Side-chain replacements in a nanobody designed against YtxJ

The target is the bacillithiol system redox-active protein YtxJ from a candidate division Zixibacteria bacterium, possibly one domain of it: MLKDLENIADFDKALQDSRETPVYIYKHSSSCNISRGAWRAVQELSEEKPELQFRRIMVRENRPLSTDIAQKLRVEHQSPQIILINNGVPIWSATHYGITRDTIMGALKILKSGEEES

The starting nanobody, numbered sequentially along its chain, is: DVQLVESGGGLVQPGGSLRLSCAASGRTFDIATMGWFRQAPGKAREFVVAIILGTDGDDAVSLEGRFTISRDNAKNTVYLQINSLRPEDTAVYYCASSVDKGGQIFVLERAYDYWGQGTLVTVSS

Predicted complex (target, then binder):
């Protein structure tokens, strides 16, 4: 499932949602070829695996939100960037060419393997 | 294989600053990410800060703005700068590295392949 974040209240809701299931925050910029590959990976996964929770931020159109998110999460802003949130806390991030189907799914597997051990 | 050696720990007063170093040796060419974790007495080890060692610039994630990470481009060494020290910062600080996860930062310690032995930071109360 993929939703756009328009404001800080949408982001706060996404943090709350992450208490039920992990949430990916994807910062997108249309001005970069690297962003096309990263966006394709996010889009394909959201369609193929609708249980995955994606939220997209259009960085150029909403710079203030992107800045607020970076400050709240303490994750230096980049674009493209994806951040995995669990229980309101960032547990993984990737930038630029590091954003792929394999890295997105790999982060979730590492998170779930820790939950099984606890 | 990669060896990590921390240094710079010690006794400091509240409000002070401290700079920790982590020098990597061995198969350092493949290091993708370096970071710092800490373990306070009686608590689980927790993430502090990490940096992606990229060719086009470095990306970082931190626990708090008081923690910053930097790297020496000429060496396989990263630094943790801790400002505005508090008694709650008393812990053993560990350097960790990941060799296969380029472009990514993990907060979860199980994603890190190599660990140093730790350096003790004591903030007097």

The site comprises a target strand around Ile91 to Thr95, a helix carrying Ala107, Ile110 and Leu111, and a loop from Arg74 to Gln78. The binder's CDR3 runs along the strand, making backbone hydrogen bonds, and reaches the helix. Its CDR2 and adjoining framework meet the loop. Every structure and outcome here is predicted by computation, and none is measured. Each trial modifies the parent sequence, meaning the best design so far.

Trial 1, V107P/L108I, ranks far worse, and the model cannot place the binder reliably. In the parent, binder Val107 shares a backbone hydrogen bond with target Ile91, while binder Leu108 rests against target Ile91, Ile110 and Leu111. Proline lacks an amide hydrogen and could disrupt the strand pairing, but the two replacements are not separated here.

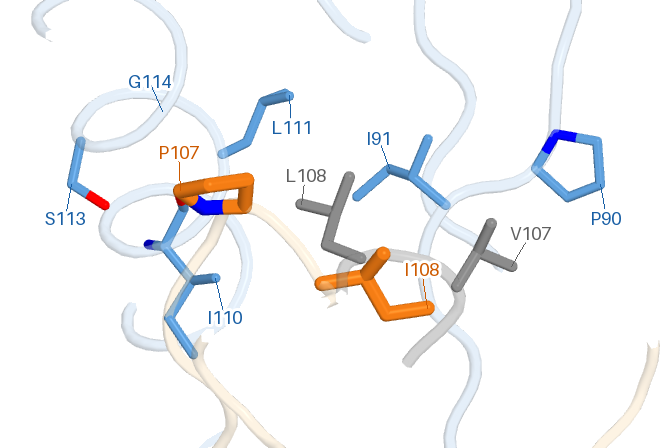
V107P/L108I laid onto the parent pose near target Ile91, Ile110 and Leu111, with old side chains gray, new ones orange and target residues blue. In every panel, a dashed line is a polar contact in that particular model; the discussion ignores those that don't recur across predictions.

Trial 2, R110I, also ranks far worse and yields no dependable pose. Binder Arg110 lies against target Ile110 and Gly114, hydrogen bonding to Ser113 and to the backbone of Ile110 and Leu111. Isoleucine is short and its side chain donates no hydrogen bonds, so it probably cannot hold this end of the helix.

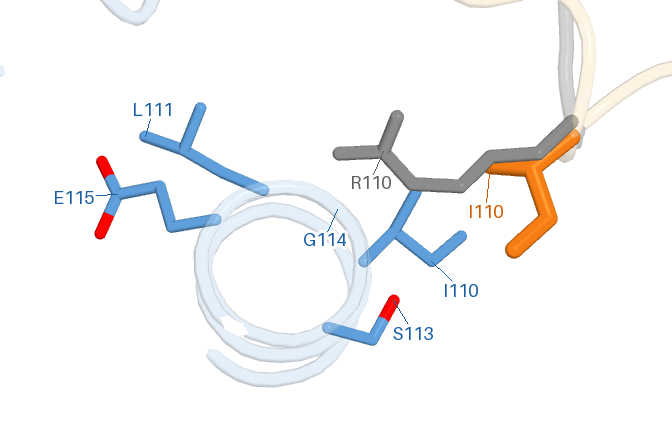
R110I laid onto the parent pose near target Ile110, Leu111 and Ser113.

In trial 3, G103I/L108K ranks far worse, with the binder's position uncertain. Binder Gly103 ordinarily pairs with the backbone of target Thr95, where a branched side chain might crowd it. Lysine at 108 would bring charge to a nonpolar patch. Either could be responsible.

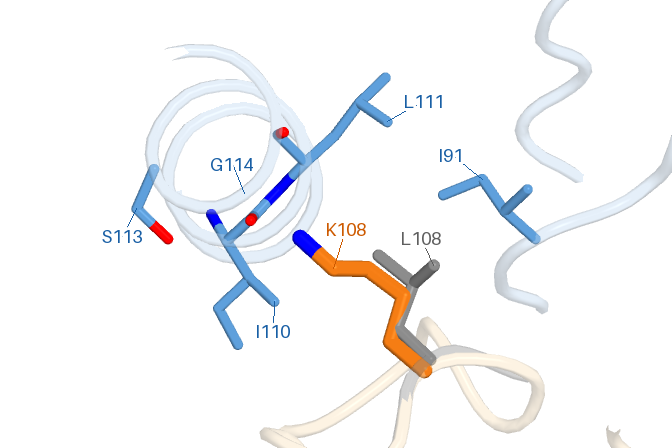
L108K laid onto the parent pose near target Ile91, Ile110 and Leu111.

Trial 4, L108R, ranks far worse as well, again without a trustworthy pose. This single replacement suggests that the patch formed by target Ile91, Ile110 and Leu111 needs a hydrophobic partner, since burying a charge there is costly.

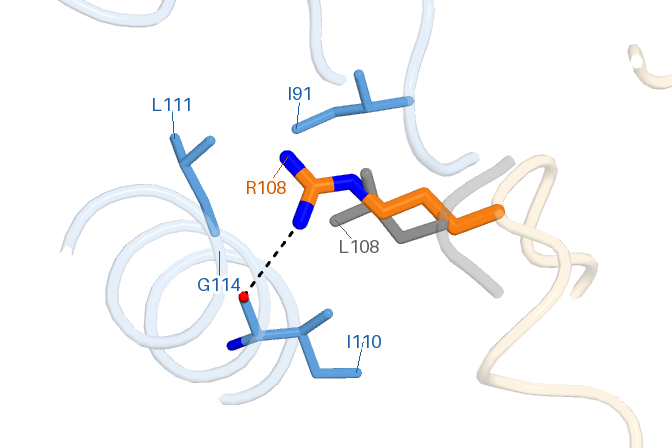
L108R beside target Ile91, Ile110 and Leu111.

With G57T/V107L, trial 5 ranks better and becomes the parent sequence. Binder Leu107 keeps valine's backbone bond and side-chain contact with target Ile91, and also reaches Pro90. Position 57, in CDR2, has no lasting target contact as either glycine or threonine. The extra packing is a possible explanation, but this trial cannot credit either replacement alone.

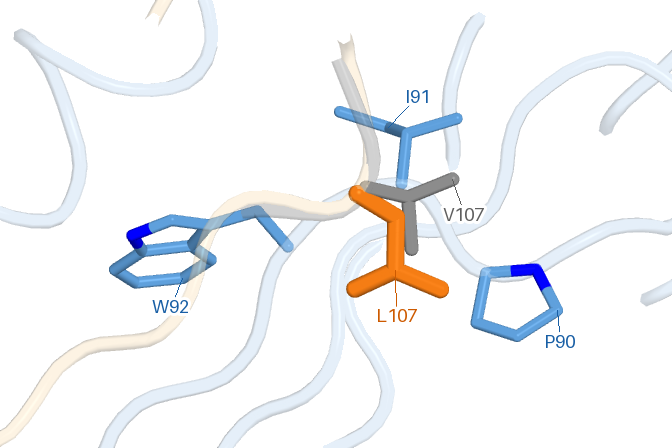
V107L beside target Pro90, Ile91 and Trp92.

Trial 6, F106W, ranks far worse. Binder Phe106 sits against target Trp92 and Ile110 in this parent, and tryptophan touches both along with Ala107. The contacts do not explain the decline, though the larger ring may fit awkwardly between strand and helix.

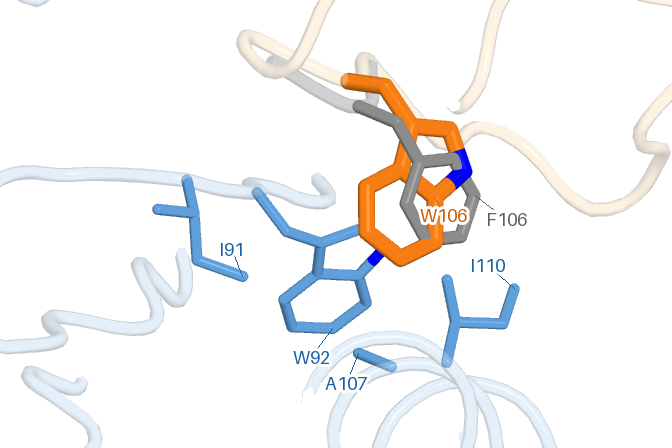
F106W beside target Trp92, Ala107 and Ile110.

I105D, in trial 7, ranks far worse and leaves the docking unresolved. Binder Ile105 pairs with target Ser93 through its backbone. Isoleucine branches at the beta carbon and favors an extended strand, whereas aspartate is a poor strand former, so the pairing may be destabilized.

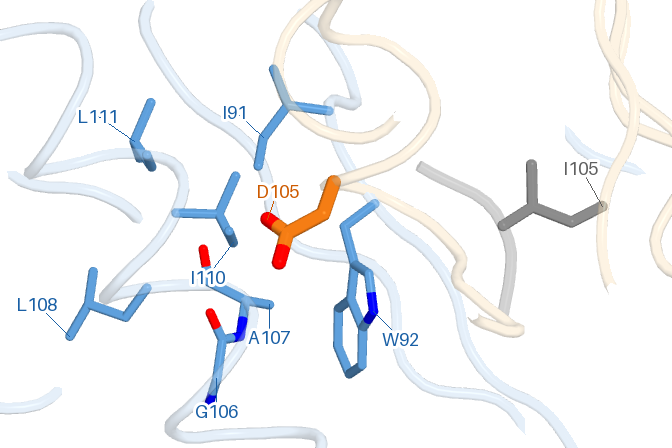
I105D laid onto the parent pose, with target Ile91, Trp92 and Ile110 drawn.

Trial 8, Q104Y, ranks far worse. Binder Gln104 hydrogen bonds to target Trp92 and lies against Trp92, Ala94 and Thr103. With tyrosine the pose shifts, and the ring meets Thr103, Gly106 and Ile110 on the target helix. Those contacts apparently cannot make up for losing the slim amide's hold on Trp92.

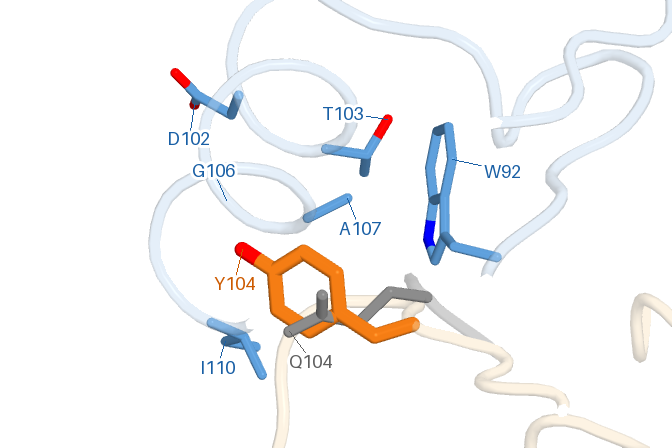
Q104Y near target Trp92, Thr103, Gly106 and Ile110, with the old binder laid onto the new pose.

In trial 9, I105L ranks worse. The backbone bond to target Ser93 survives, although binder Glu64 loses contact with target Arg74 elsewhere. Leucine matches isoleucine in size and hydrophobicity, which points to beta branching as a feature that may matter here.

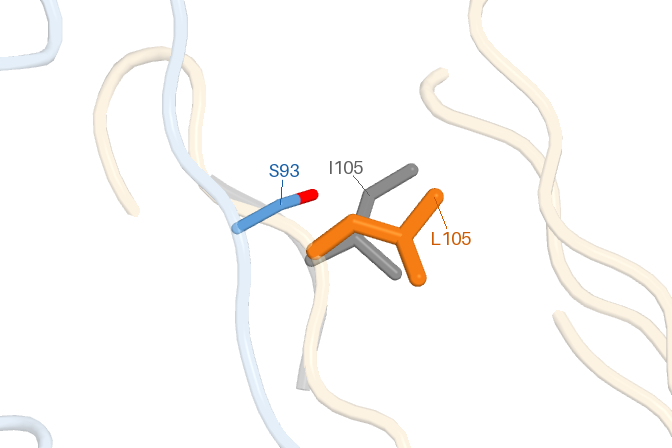
I105L beside target Ser93.

Trial 10, D58T, ranks better and is carried forward. Binder Asp58 only grazes target Glu76, and threonine makes no persistent contact. Removing a negative charge near that glutamate may relieve repulsion, or the CDR2 loop may settle differently, but no new contact accounts for the gain.

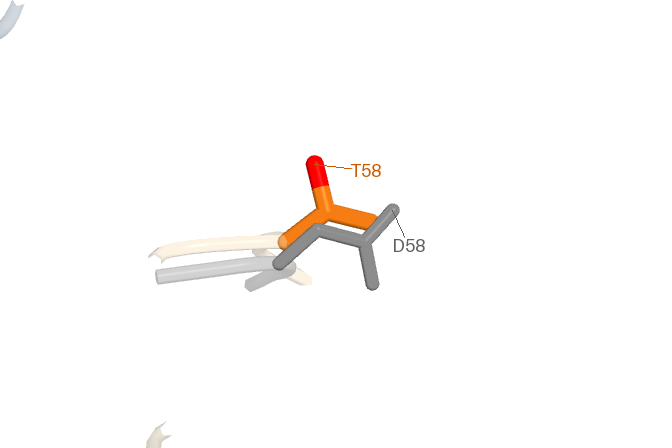
D58T, with no target residue close enough to be drawn.

The pair I105M/L108I in trial 11 ranks worse. Binder Met105 retains the bond to target Ser93 but lacks beta branching. Binder Ile108 still touches target Ile91 while giving up leucine's contact with Leu111, and binder Ala111 parts from target Ile110. Reduced helix packing and a less stable strand could both contribute.

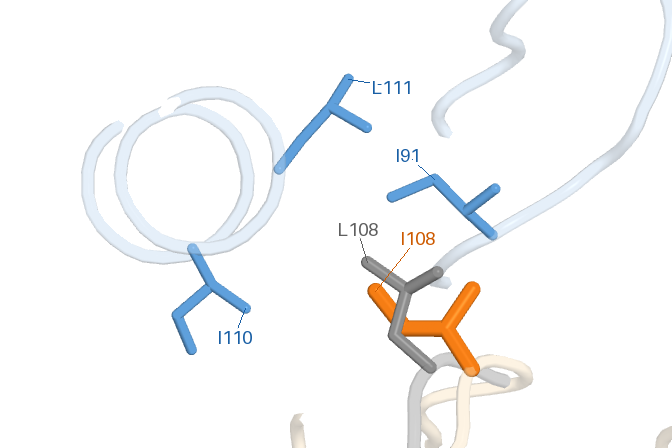
L108I beside target Ile91, Ile110 and Leu111.

Trial 12, D59E/G103S, ranks worse. Binder Asp59 hydrogen bonds to target Gln78 and Thr95, while the longer glutamate bonds to Thr95 and His96. Binder Ser103 preserves glycine's backbone pairing with Thr95. The exchange of partners or reduced flexibility at 103 may be the cost, and the trial does not distinguish them.

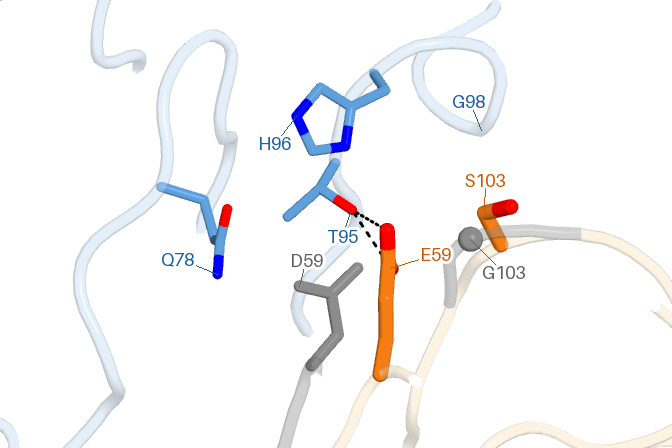
D59E/G103S beside target Gln78, Thr95 and His96.

For trial 13, I105R ranks far worse even though the backbone bond to target Ser93 remains. Arginine, aspartate, leucine and methionine all lack beta branching. The steeper declines with the charged pair suggest that this binder position also prefers a nonpolar side chain.

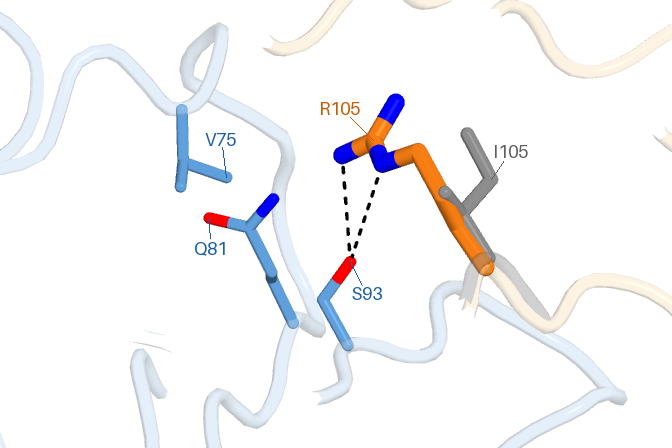
I105R near target Val75, Gln81 and Ser93.

Trial 14, the reversion L107V, ranks about the same, so the parent keeps leucine. Valine maintains both interactions with target Ile91 but misses Pro90. Elsewhere, binder Asp59 gains packing against target Gln78 and binder Ala60 gains a backbone bond to Glu76, while binder Leu63 and Ala111 lose their contacts with target Arg74 and Ile110. The Pro90 contact thus seems dispensable. Thr57 may have mattered in trial 5, although the background now also includes Thr58.

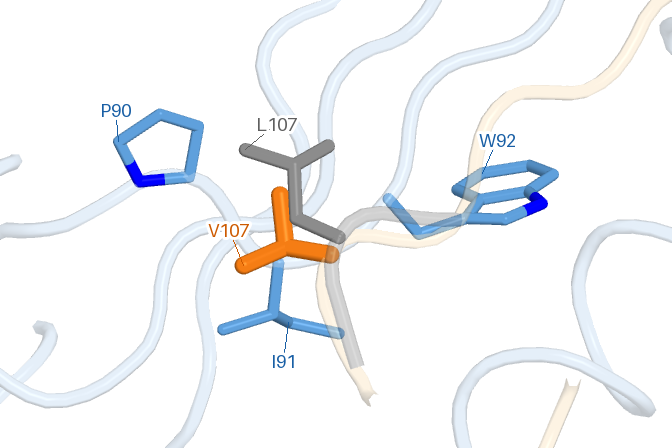
L107V beside target Pro90, Ile91 and Trp92.

Trial 15, F106Y, ranks far better and becomes the parent sequence. Tyrosine keeps the contacts that phenylalanine makes in this parent with target Trp92, Ala107 and Ile110, and adds hydrogen bonds to the backbone of target Gly106 and Ala107. Its hydroxyl plausibly anchors the ring to the helix without tryptophan's bulk.

The pose also shifts. Binder Glu46 forms a salt bridge with target Arg74, though the like-charged binder Arg38 comes close too. Binder Val61 moves from target Val75 to Ser93, and the backbone bonds from binder Leu63 to Arg74 and binder Gly103 to Thr95 disappear. The gain may owe something to this whole rearrangement.

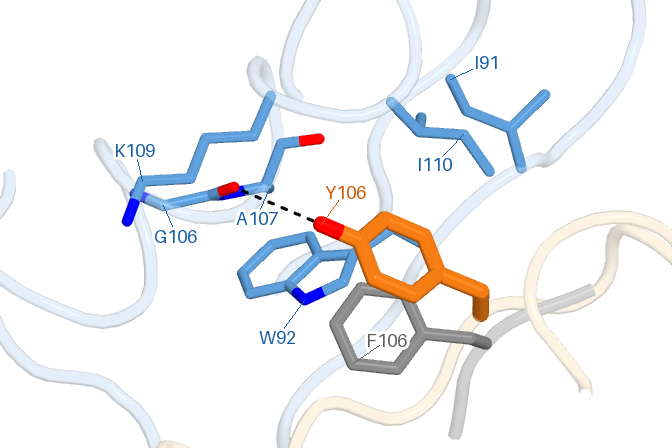
F106Y beside target Trp92, Gly106, Ala107 and Ile110.

The best design carries G57T/D58T/F106Y/V107L, ranks far better than the start and has a confidently predicted interface: DVQLVESGGGLVQPGGSLRLSCAASGRTFDIATMGWFRQAPGKAREFVVAIILGTDTTDAVSLEGRFTISRDNAKNTVYLQINSLRPEDTAVYYCASSVDKGGQIYLLERAYDYWGQGTLVTVSS

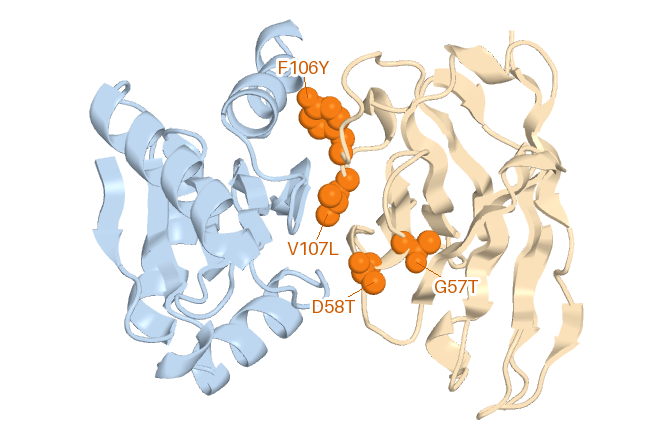
The final complex, with the target pale blue, the binder pale orange and side chains that differ from the start as orange spheres.

Against this target, the predictions favor a CDR3 that pairs with the backbone of target Ile91 and Ser93 while its side chains cover Trp92 and the neighboring helix. On the binder, that means glutamine at 104 to hydrogen bond with Trp92, nonpolar and beta-branched isoleucine at 105, and tyrosine at 106 to combine ring packing with bonds to the helix backbone. Leucine or valine serves at 107, leucine suits the hydrophobic patch facing 108, and arginine at 110 holds the helix at target Ile110.

In the final model, binder Asp59 bonds to target Thr95 and His96, the framework backbone at 62, 63 and 65 engages target Glu76, and binder Glu46 pairs with target Arg74. Threonine is preferred over aspartate at binder position 58. The predictions disfavor charge at 105 or 108, tyrosine at 104, tryptophan at 106 and isoleucine at 110. Proline at 107 and bulk at 103 also warrant caution, although each is tested only alongside another replacement.